Mutating a nanobody against the omega subunit of RNA polymerase

The target was the omega subunit of bacterial DNA-directed RNA polymerase.

Target sequence: MVCLDEVTPVIKPTLEELLDQVENKYALVIATAKRARQVKDGSLPMVDIDSANPVTVALEEIATGKIRVEE

Starting nanobody, numbered sequentially along the chain: DVQLVESGGGSVQAGGSLRLSCAASGRTFSELAMAWFRQAPGKEREFVVAIRVSRGTTSYADSVKGRFTISVDNAKDTVYLQMNSLKPEDTAVYYCAAGNFLSGRESYYFYWGLGTQVTVSS

Co-folded model of the target and the binder:
């Protein structure tokens, strides 16, 4: 029996990773949720990534500056 | 917006040291994530080190850990890269970059300097 003991590294930002870097965590969560809903509802992604996950798309957009986090 | 000006590049013998500077202007310095990337001839630009200015949190590429140290001077809105134990493979144009989030990924950085040449002779 062969066991796979390696975990593929995460190559896209996680919400946790970005939350660790902001002072206003609430604003980040709200911005992510709002944008993810827009993507789920058919809005075109502003980033070129290989994921259909609306939250992953939203996080990449925020991380790369395509979406501003409102205060 | 943000303007970045690198300085401190030059030529040095293997084993030597250099300190690069990157002066930032145009935005509140404490809100930035700042990074150094480098590009050797014929190679793609690669991550060297980043710092979250407000927190002092850093991330280093494995190839430079223990040899390079990033620091900030908040009074001068300037980031420094102290490069020790330099090797010929460190020869590259070094670019200062700034964005909103600390990352090893080039796409997180929106503002870029013009670069400063570092040459390490064997």
């Amino acid at each position: 029996m062969v066991c796979l003991d390696e975990v593929t590294p995460v190559i896209k930002p996680t919400l946790e990773e970005l939350l660790d870097q902001v002072e206003n965590k609430y604003a980040l969560v709200i911005a992510t949720a709002k944008r993810a809903r827009q993507v789920k509802d058919g809005s075109l992604p502003m980033v070129d990534i290989d994921s259909a996950n609306p939250v992953t798309v939203a996080l990449e957009e925020i991380a790369t500056g395509k979406i501003r986090v409102e205060e | 917006d943000v303007q970045l000006v690198e300085s401190g590049g030059g030529s040095v013998q293997a084993g030597g040291s250099l300190r690069l500077s990157c002066a930032a202007s145009g935005r509140t310095f404490s809100e930035l994530a700042m990074a150094w990337f480098r590009q050797a001839p014929g190679k793609e630009r690669e991550f060297v080190v980043a710092i979250r200015v407000s927190r002092g949190t850093t991330s280093y590429a494995d190839s430079v850990k223990g040899r390079f140290t990033i620091s900030v001077d908040n009074a001068k809105d300037t980031v420094y890269l102290q490069m020790n134990s330099l090797k010929p493979e460190d020869t590259a144009v070094y670019y200062c970059a700034a964005g909103n989030f600390l990352s090893g990924r080039e796409s997180y950085y929106f503002y870029w300097g013009l670069g400063t040449q570092v040459t390490v002779s064997s």

All structures and effects on binding described here came from computation, and none was measured in an experiment.

The first mutant changed the nanobody's Arg55 to Ser and Tyr108 to Lys. Arg55, in CDR2, had only grazed the target's Glu23, while Tyr108, in CDR3, had rested against the target's Pro13 and Ala63. In summary, the pair was a predicted setback, and the starting design remained the baseline. The mutant could not be placed reliably on the target. A charged lysine may have been a poor substitute for a ring on that nonpolar patch, but its effect could not be separated from that of the serine.

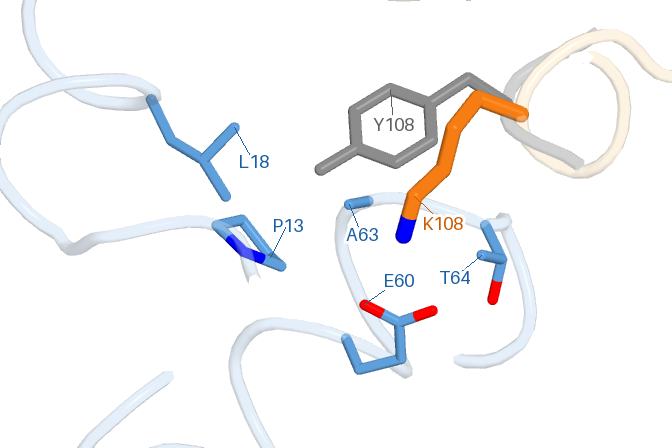
Tyr108 to Lys, laid onto the earlier pose near the target's Pro13, Ala63 and Thr64, with the old side chain in gray, the new one in orange and target residues in blue. In every panel, a dashed line is a polar contact in that particular model; only those that persist from model to model count as bonds in the text.

The next mutant combined Arg52 to Tyr with Phe101 to Asp. Arg52, in CDR2, had made glancing contact with the target's Gln21, and Phe101, in CDR3, had nestled among the target's Leu18, Gln21, Val22, Ile62 and Ala63. Due to these mutations, the modelled interaction was undermined, and both were dropped. No dependable binding geometry emerged. Burying a carboxylate among mostly hydrophobic side chains is costly, which made the aspartate a plausible cause, although the tyrosine could also have contributed.

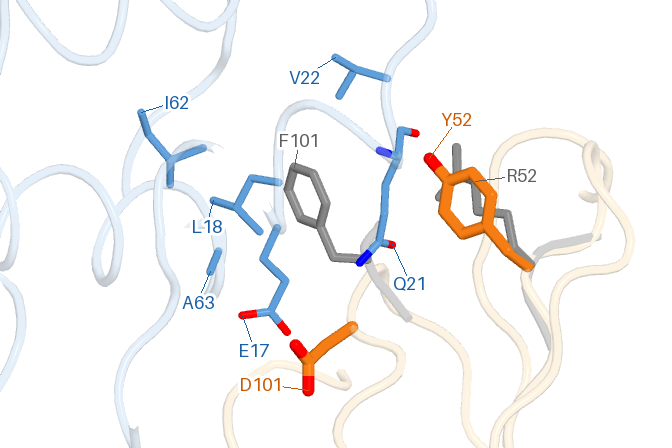
Phe101 to Asp and Arg52 to Tyr, laid onto the earlier pose beside the target's Leu18, Gln21, Val22, Ile62 and Ala63.

Ser107 to Tyr altered a small CDR3 residue that had brushed the target's Glu60 and Thr64. Predicted binding with this mutation worsened, so the serine stayed. The mutant's position on the target was uncertain, and no new contacts could be assigned. One possible explanation was that the space beside Glu60 could not accommodate a large ring.

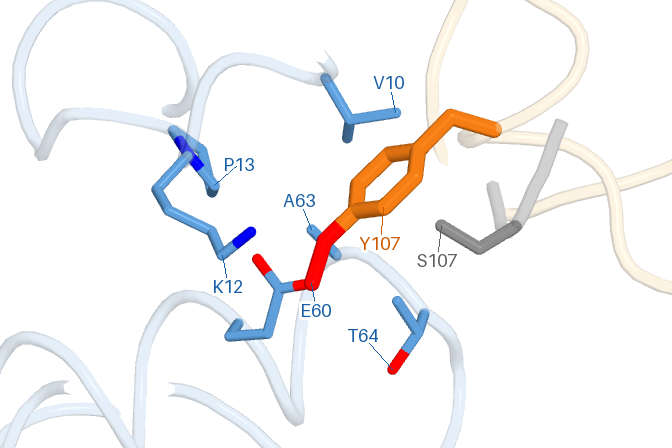
Ser107 to Tyr, with the target's Lys12, Pro13, Glu60 and Thr64 among the surrounding residues.

Phe110 to Met replaced a CDR3 ring that had lain against the target's Thr64 and Gly65. One would expect this mutant to bind the target more tightly than the starting design, and it became the baseline. Met110 touched the same target residues, so the contacts alone did not explain the gain. A flexible nonpolar chain may simply have followed the surface at the end of the target's helix better than a rigid ring.

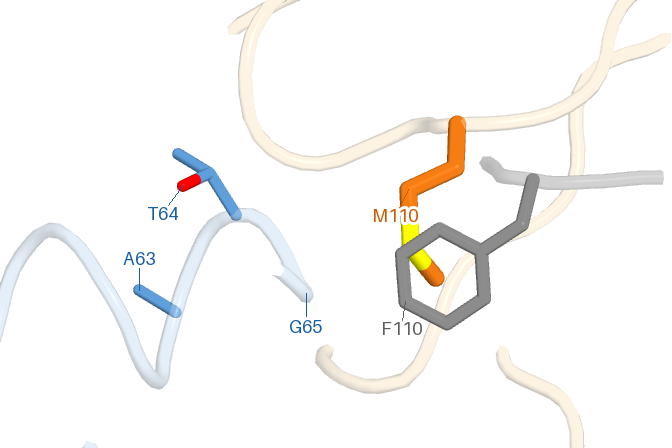
Phe110 to Met beside the target's Ala63, Thr64 and Gly65.

On the baseline carrying Met110, Ser107 was changed to Ile. The serine still had only marginal contact with the target's Glu60 and Thr64. The prediction amounted to a large setback, and the mutation was discarded. As with tyrosine, the mutant had no well-defined position on the target. Together these results suggested that added hydrophobic bulk did not suit this polar spot.

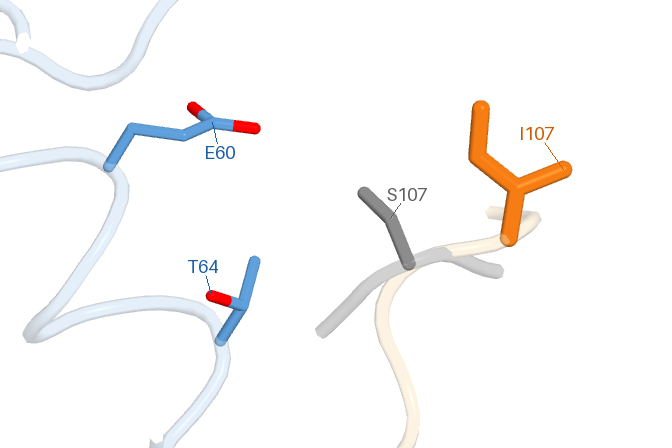
Ser107 to Ile, laid onto the earlier pose next to the target's Glu60 and Thr64.

Arg105 to Ile changed a CDR3 residue that had formed a hydrogen bond to the backbone of the target's Ile11 and a salt bridge with its Glu60. Due to this mutation, the computed interaction was severely undermined, and the arginine was retained. No trustworthy complex was obtained. An isoleucine side chain can neither donate a hydrogen bond nor pair with a carboxylate, so the nanobody had probably lost an anchor joining a target loop to a target helix.

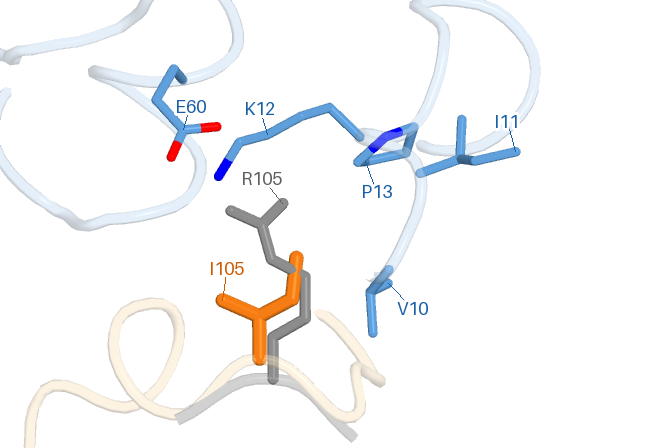
Arg105 to Ile near the target's Val10, Ile11, Lys12, Pro13 and Glu60.

Glu31 to Lys was then paired with Ser107 to Asp. Glu31, in CDR1, had no lasting contact with the target, and Ser107 lay just within reach of the target's Glu60 and Thr64. Predicted binding with the pair improved, and both mutations joined Met110 in the baseline. Lys31 lightly touched the target's Glu71, where a positive charge would plausibly be more welcome than a negative one. Asp107 settled against Thr64, but it also brought a negative charge close to Glu60, normally an unfavorable arrangement. The short polar side chain was apparently tolerated, though neither mutation could be credited alone.

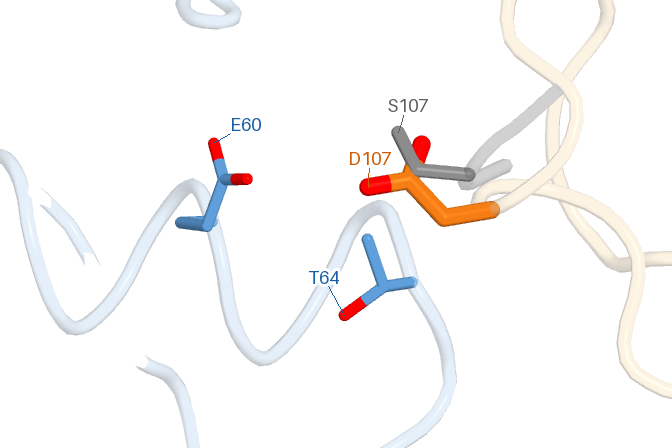
Ser107 to Asp alongside the target's Glu60 and Thr64.

Another mutant combined Leu102 to Ile with Asp107 to Phe, both in CDR3. Leu102 had hydrogen bonded through its backbone to the target's Gln21, and Asp107 had leaned on Thr64 near Glu60. One would expect this mutant to bind much more weakly than the baseline, and it was set aside. Its placement on the target was unresolved. Phenylalanine removed the like-charge pairing but again put hydrophobic bulk at position 107. Isoleucine, which branches close to the main chain, might also have disturbed the backbone hydrogen bond.

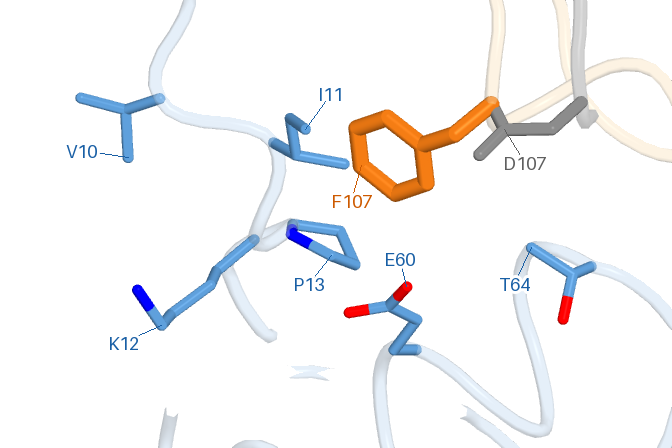
Asp107 to Phe among target residues including Lys12, Pro13, Glu60 and Thr64.

Phe101 to Arg and Arg105 to Lys were made together. Phe101 had occupied the hydrophobic patch around the target's Leu18, Val22 and Ile62. Arg105 now lay along the target's Val10, besides bonding to the Ile11 backbone and Glu60. The computed verdict was a major setback, and the baseline was unchanged. No convincing arrangement of the complex was found. Arginine at position 101 would have put a charge on a nonpolar surface, while lysine at 105 kept the positive charge but lacked arginine's reach and broad hydrogen-bonding group. Either could have accounted for the loss.

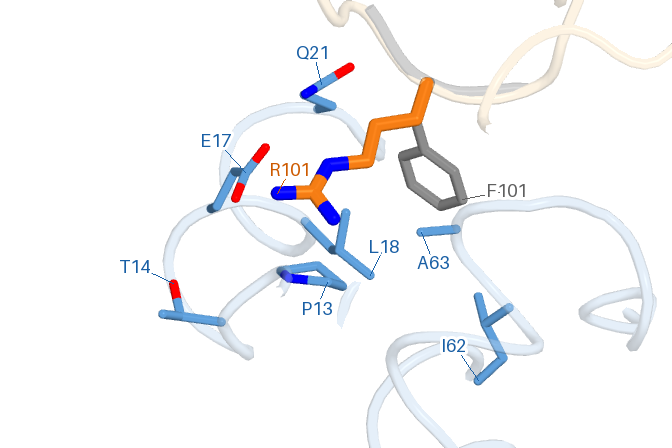
Phe101 to Arg, laid onto the earlier pose near the target's Glu17, Leu18, Gln21, Ile62 and Ala63.

The following mutant carried Arg105 to Tyr and Tyr108 to Phe. Arg105 had engaged the target's Val10, Ile11 and Glu60, and Tyr108 had rested on its Ala63. Due to the pair, the predicted interaction was badly undermined, and neither mutation was kept. The nanobody shifted on the target. Tyr105 lay against Pro9, Val10 and Ile11 and hydrogen bonded to the Val10 backbone, while Phe108 touched Pro13 and Ala63. However, the salt bridge was gone, and the nanobody's Asp107 had moved away from Thr64 and Glu60. The new contacts apparently did not make up for what arginine had supplied.

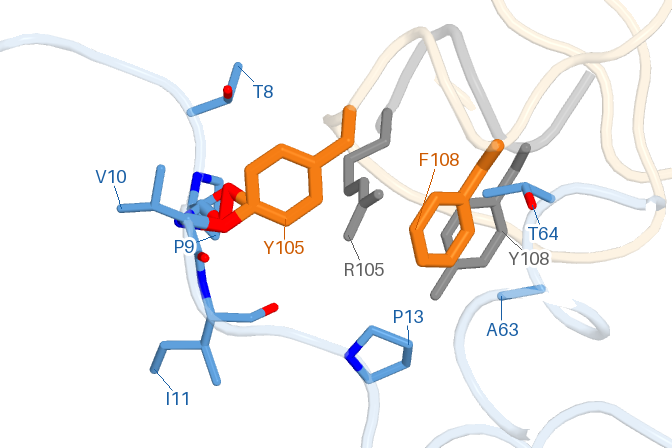
Arg105 to Tyr and Tyr108 to Phe, with the target's Pro9, Val10, Ile11, Pro13 and Ala63.

Arg52 to Leu replaced a side chain that, in the current baseline, formed a hydrogen bond to the backbone of the target's Gln21. Modelled binding with this mutation improved, and Leu52 was carried forward. The leucine gave up the hydrogen bond and fitted against Gln21 instead. Elsewhere, the nanobody's Tyr108 gained contact with the target's Thr64, and its Arg55 came near the like-charged Lys25 of the target. A compact nonpolar residue may have let the loops seat more closely, outweighing both the lost bond and that repulsion.

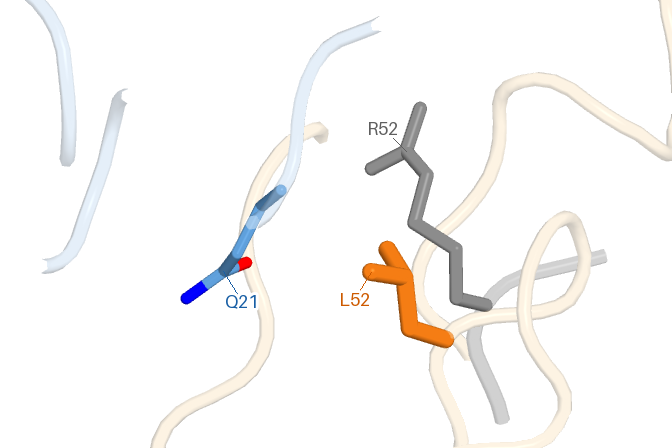
Arg52 to Leu next to the target's Gln21.

Lys31 to Leu changed the CDR1 residue that had skimmed the target's Glu71. One would expect this mutant to bind more weakly than the baseline, so Lys31 stayed. Leu31 made no persistent contact with the target. The result suggested that even a peripheral positive charge helped near this acidic end of the target, and that lysine might have contributed to the earlier gain made alongside Asp107.

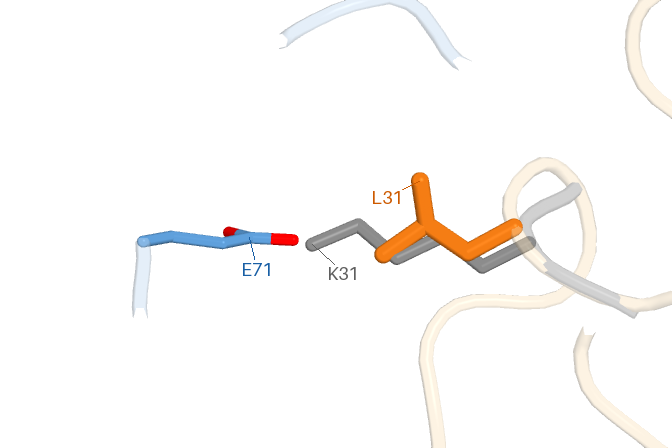
Lys31 to Leu near the target's Glu71.

Tyr108 to Phe was next made on its own, at a point when the tyrosine contacted the target's Ala63 and Thr64. In summary, it was a neutral change in the prediction, and the baseline kept its tyrosine. Phe108 preserved those contacts and also reached Pro13. The ring therefore seemed to matter more than the hydroxyl, and the earlier loss with Tyr105 and Phe108 most likely arose at position 105.

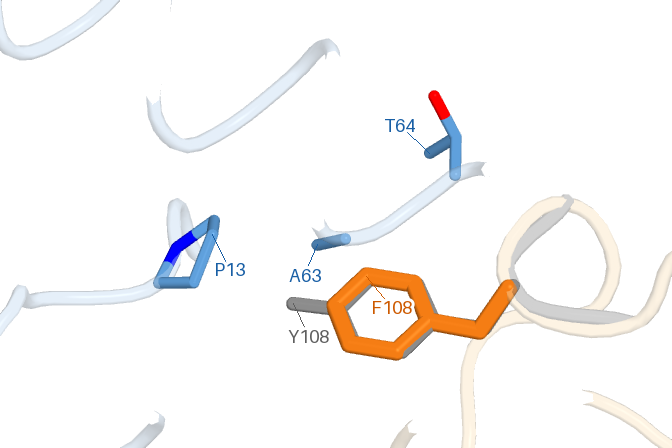
Tyr108 to Phe beside the target's Pro13, Ala63 and Thr64.

Phe101 to Leu altered the ring seated among the target's Leu18, Gln21, Val22, Ile62 and Ala63. Due to this mutation, the computed interaction was greatly undermined, and Phe101 was retained. The mutant could not be positioned with any certainty. Because leucine is also nonpolar, hydrophobicity alone appeared insufficient. The site probably needed the size and flat shape of the ring, a reading consistent with the losses in mutants containing aspartate or arginine there.

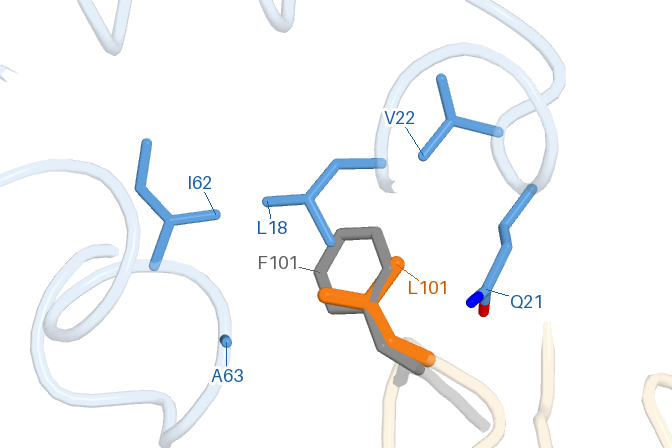
Phe101 to Leu amid the target's Leu18, Gln21, Val22, Ile62 and Ala63.

Gly104 to Ser added a side chain at a CDR3 position that had no stable contact with the target. Predicted binding with this mutation held, and the baseline kept its glycine. Ser104 did not engage the target either. The loop apparently had room for a small side chain but gained nothing from it.

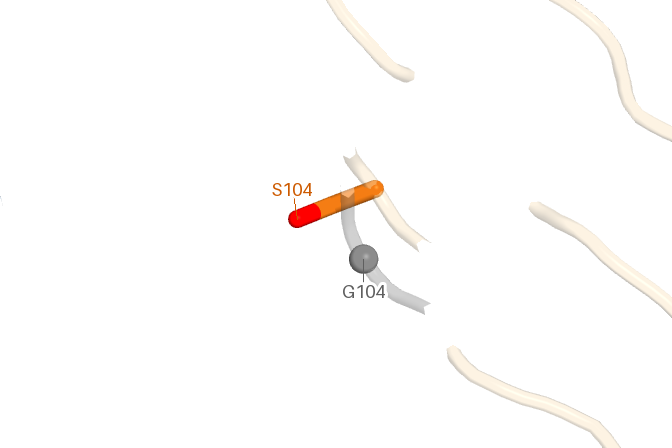
Gly104 to Ser, with no target residue close enough to be drawn.

Leu52 to Tyr enlarged the CDR2 side chain that lay against the target's Gln21. One would expect this mutant to bind far more weakly than the baseline, and it was not adopted. Tyr52 still touched Gln21 and even formed a hydrogen bond to its backbone, so the contacts did not account for the loss. Both arginine and tyrosine made that bond yet fared worse than leucine, suggesting that a compact fit mattered more. Tyrosine might therefore also have contributed to the earlier setback with Asp101.

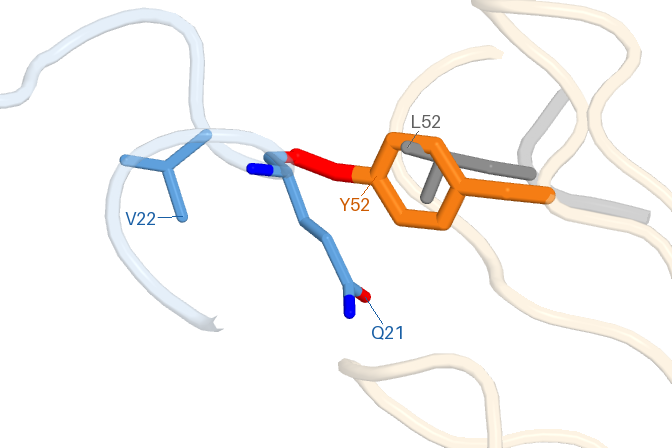
Leu52 to Tyr beside the target's Gln21 and Val22.

The best design overall carried Glu31 to Lys, Arg52 to Leu, Ser107 to Asp and Phe110 to Met. It was predicted to bind far better than the starting nanobody, and its interface was modelled with confidence.

Final sequence: DVQLVESGGGSVQAGGSLRLSCAASGRTFSKLAMAWFRQAPGKEREFVVAILVSRGTTSYADSVKGRFTISVDNAKDTVYLQMNSLKPEDTAVYYCAAGNFLSGREDYYMYWGLGTQVTVSS

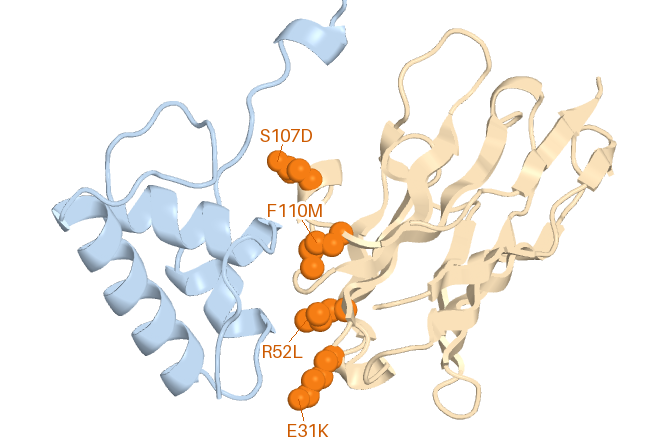
The whole final complex, with the target in pale blue, the nanobody in pale orange and the side chains that differ from the start as orange spheres.

For this target, the predictions favored an interface carried mainly by CDR3. Its apparent anchors were Phe101, an aromatic ring on the target's hydrophobic patch around Leu18, Val22, Ile62 and Ala63, and Arg105, which linked the target's Ile11 backbone and Glu60. The backbone of Leu102 added a hydrogen bond to the target's Gln21. Around this core, the preferred binder had tyrosine or phenylalanine at 108 over Ala63 and Thr64, a flexible methionine at 110 against Gly65, and a small polar residue at 107. Outside CDR3, it had a compact nonpolar residue at 52 against Gln21 and a positive charge at 31 near Glu71. The changes to avoid were a smaller or charged side chain at 101, replacement of Arg105, hydrophobic bulk at 107 and tyrosine at 52, even when a mutation offered a new hydrogen bond.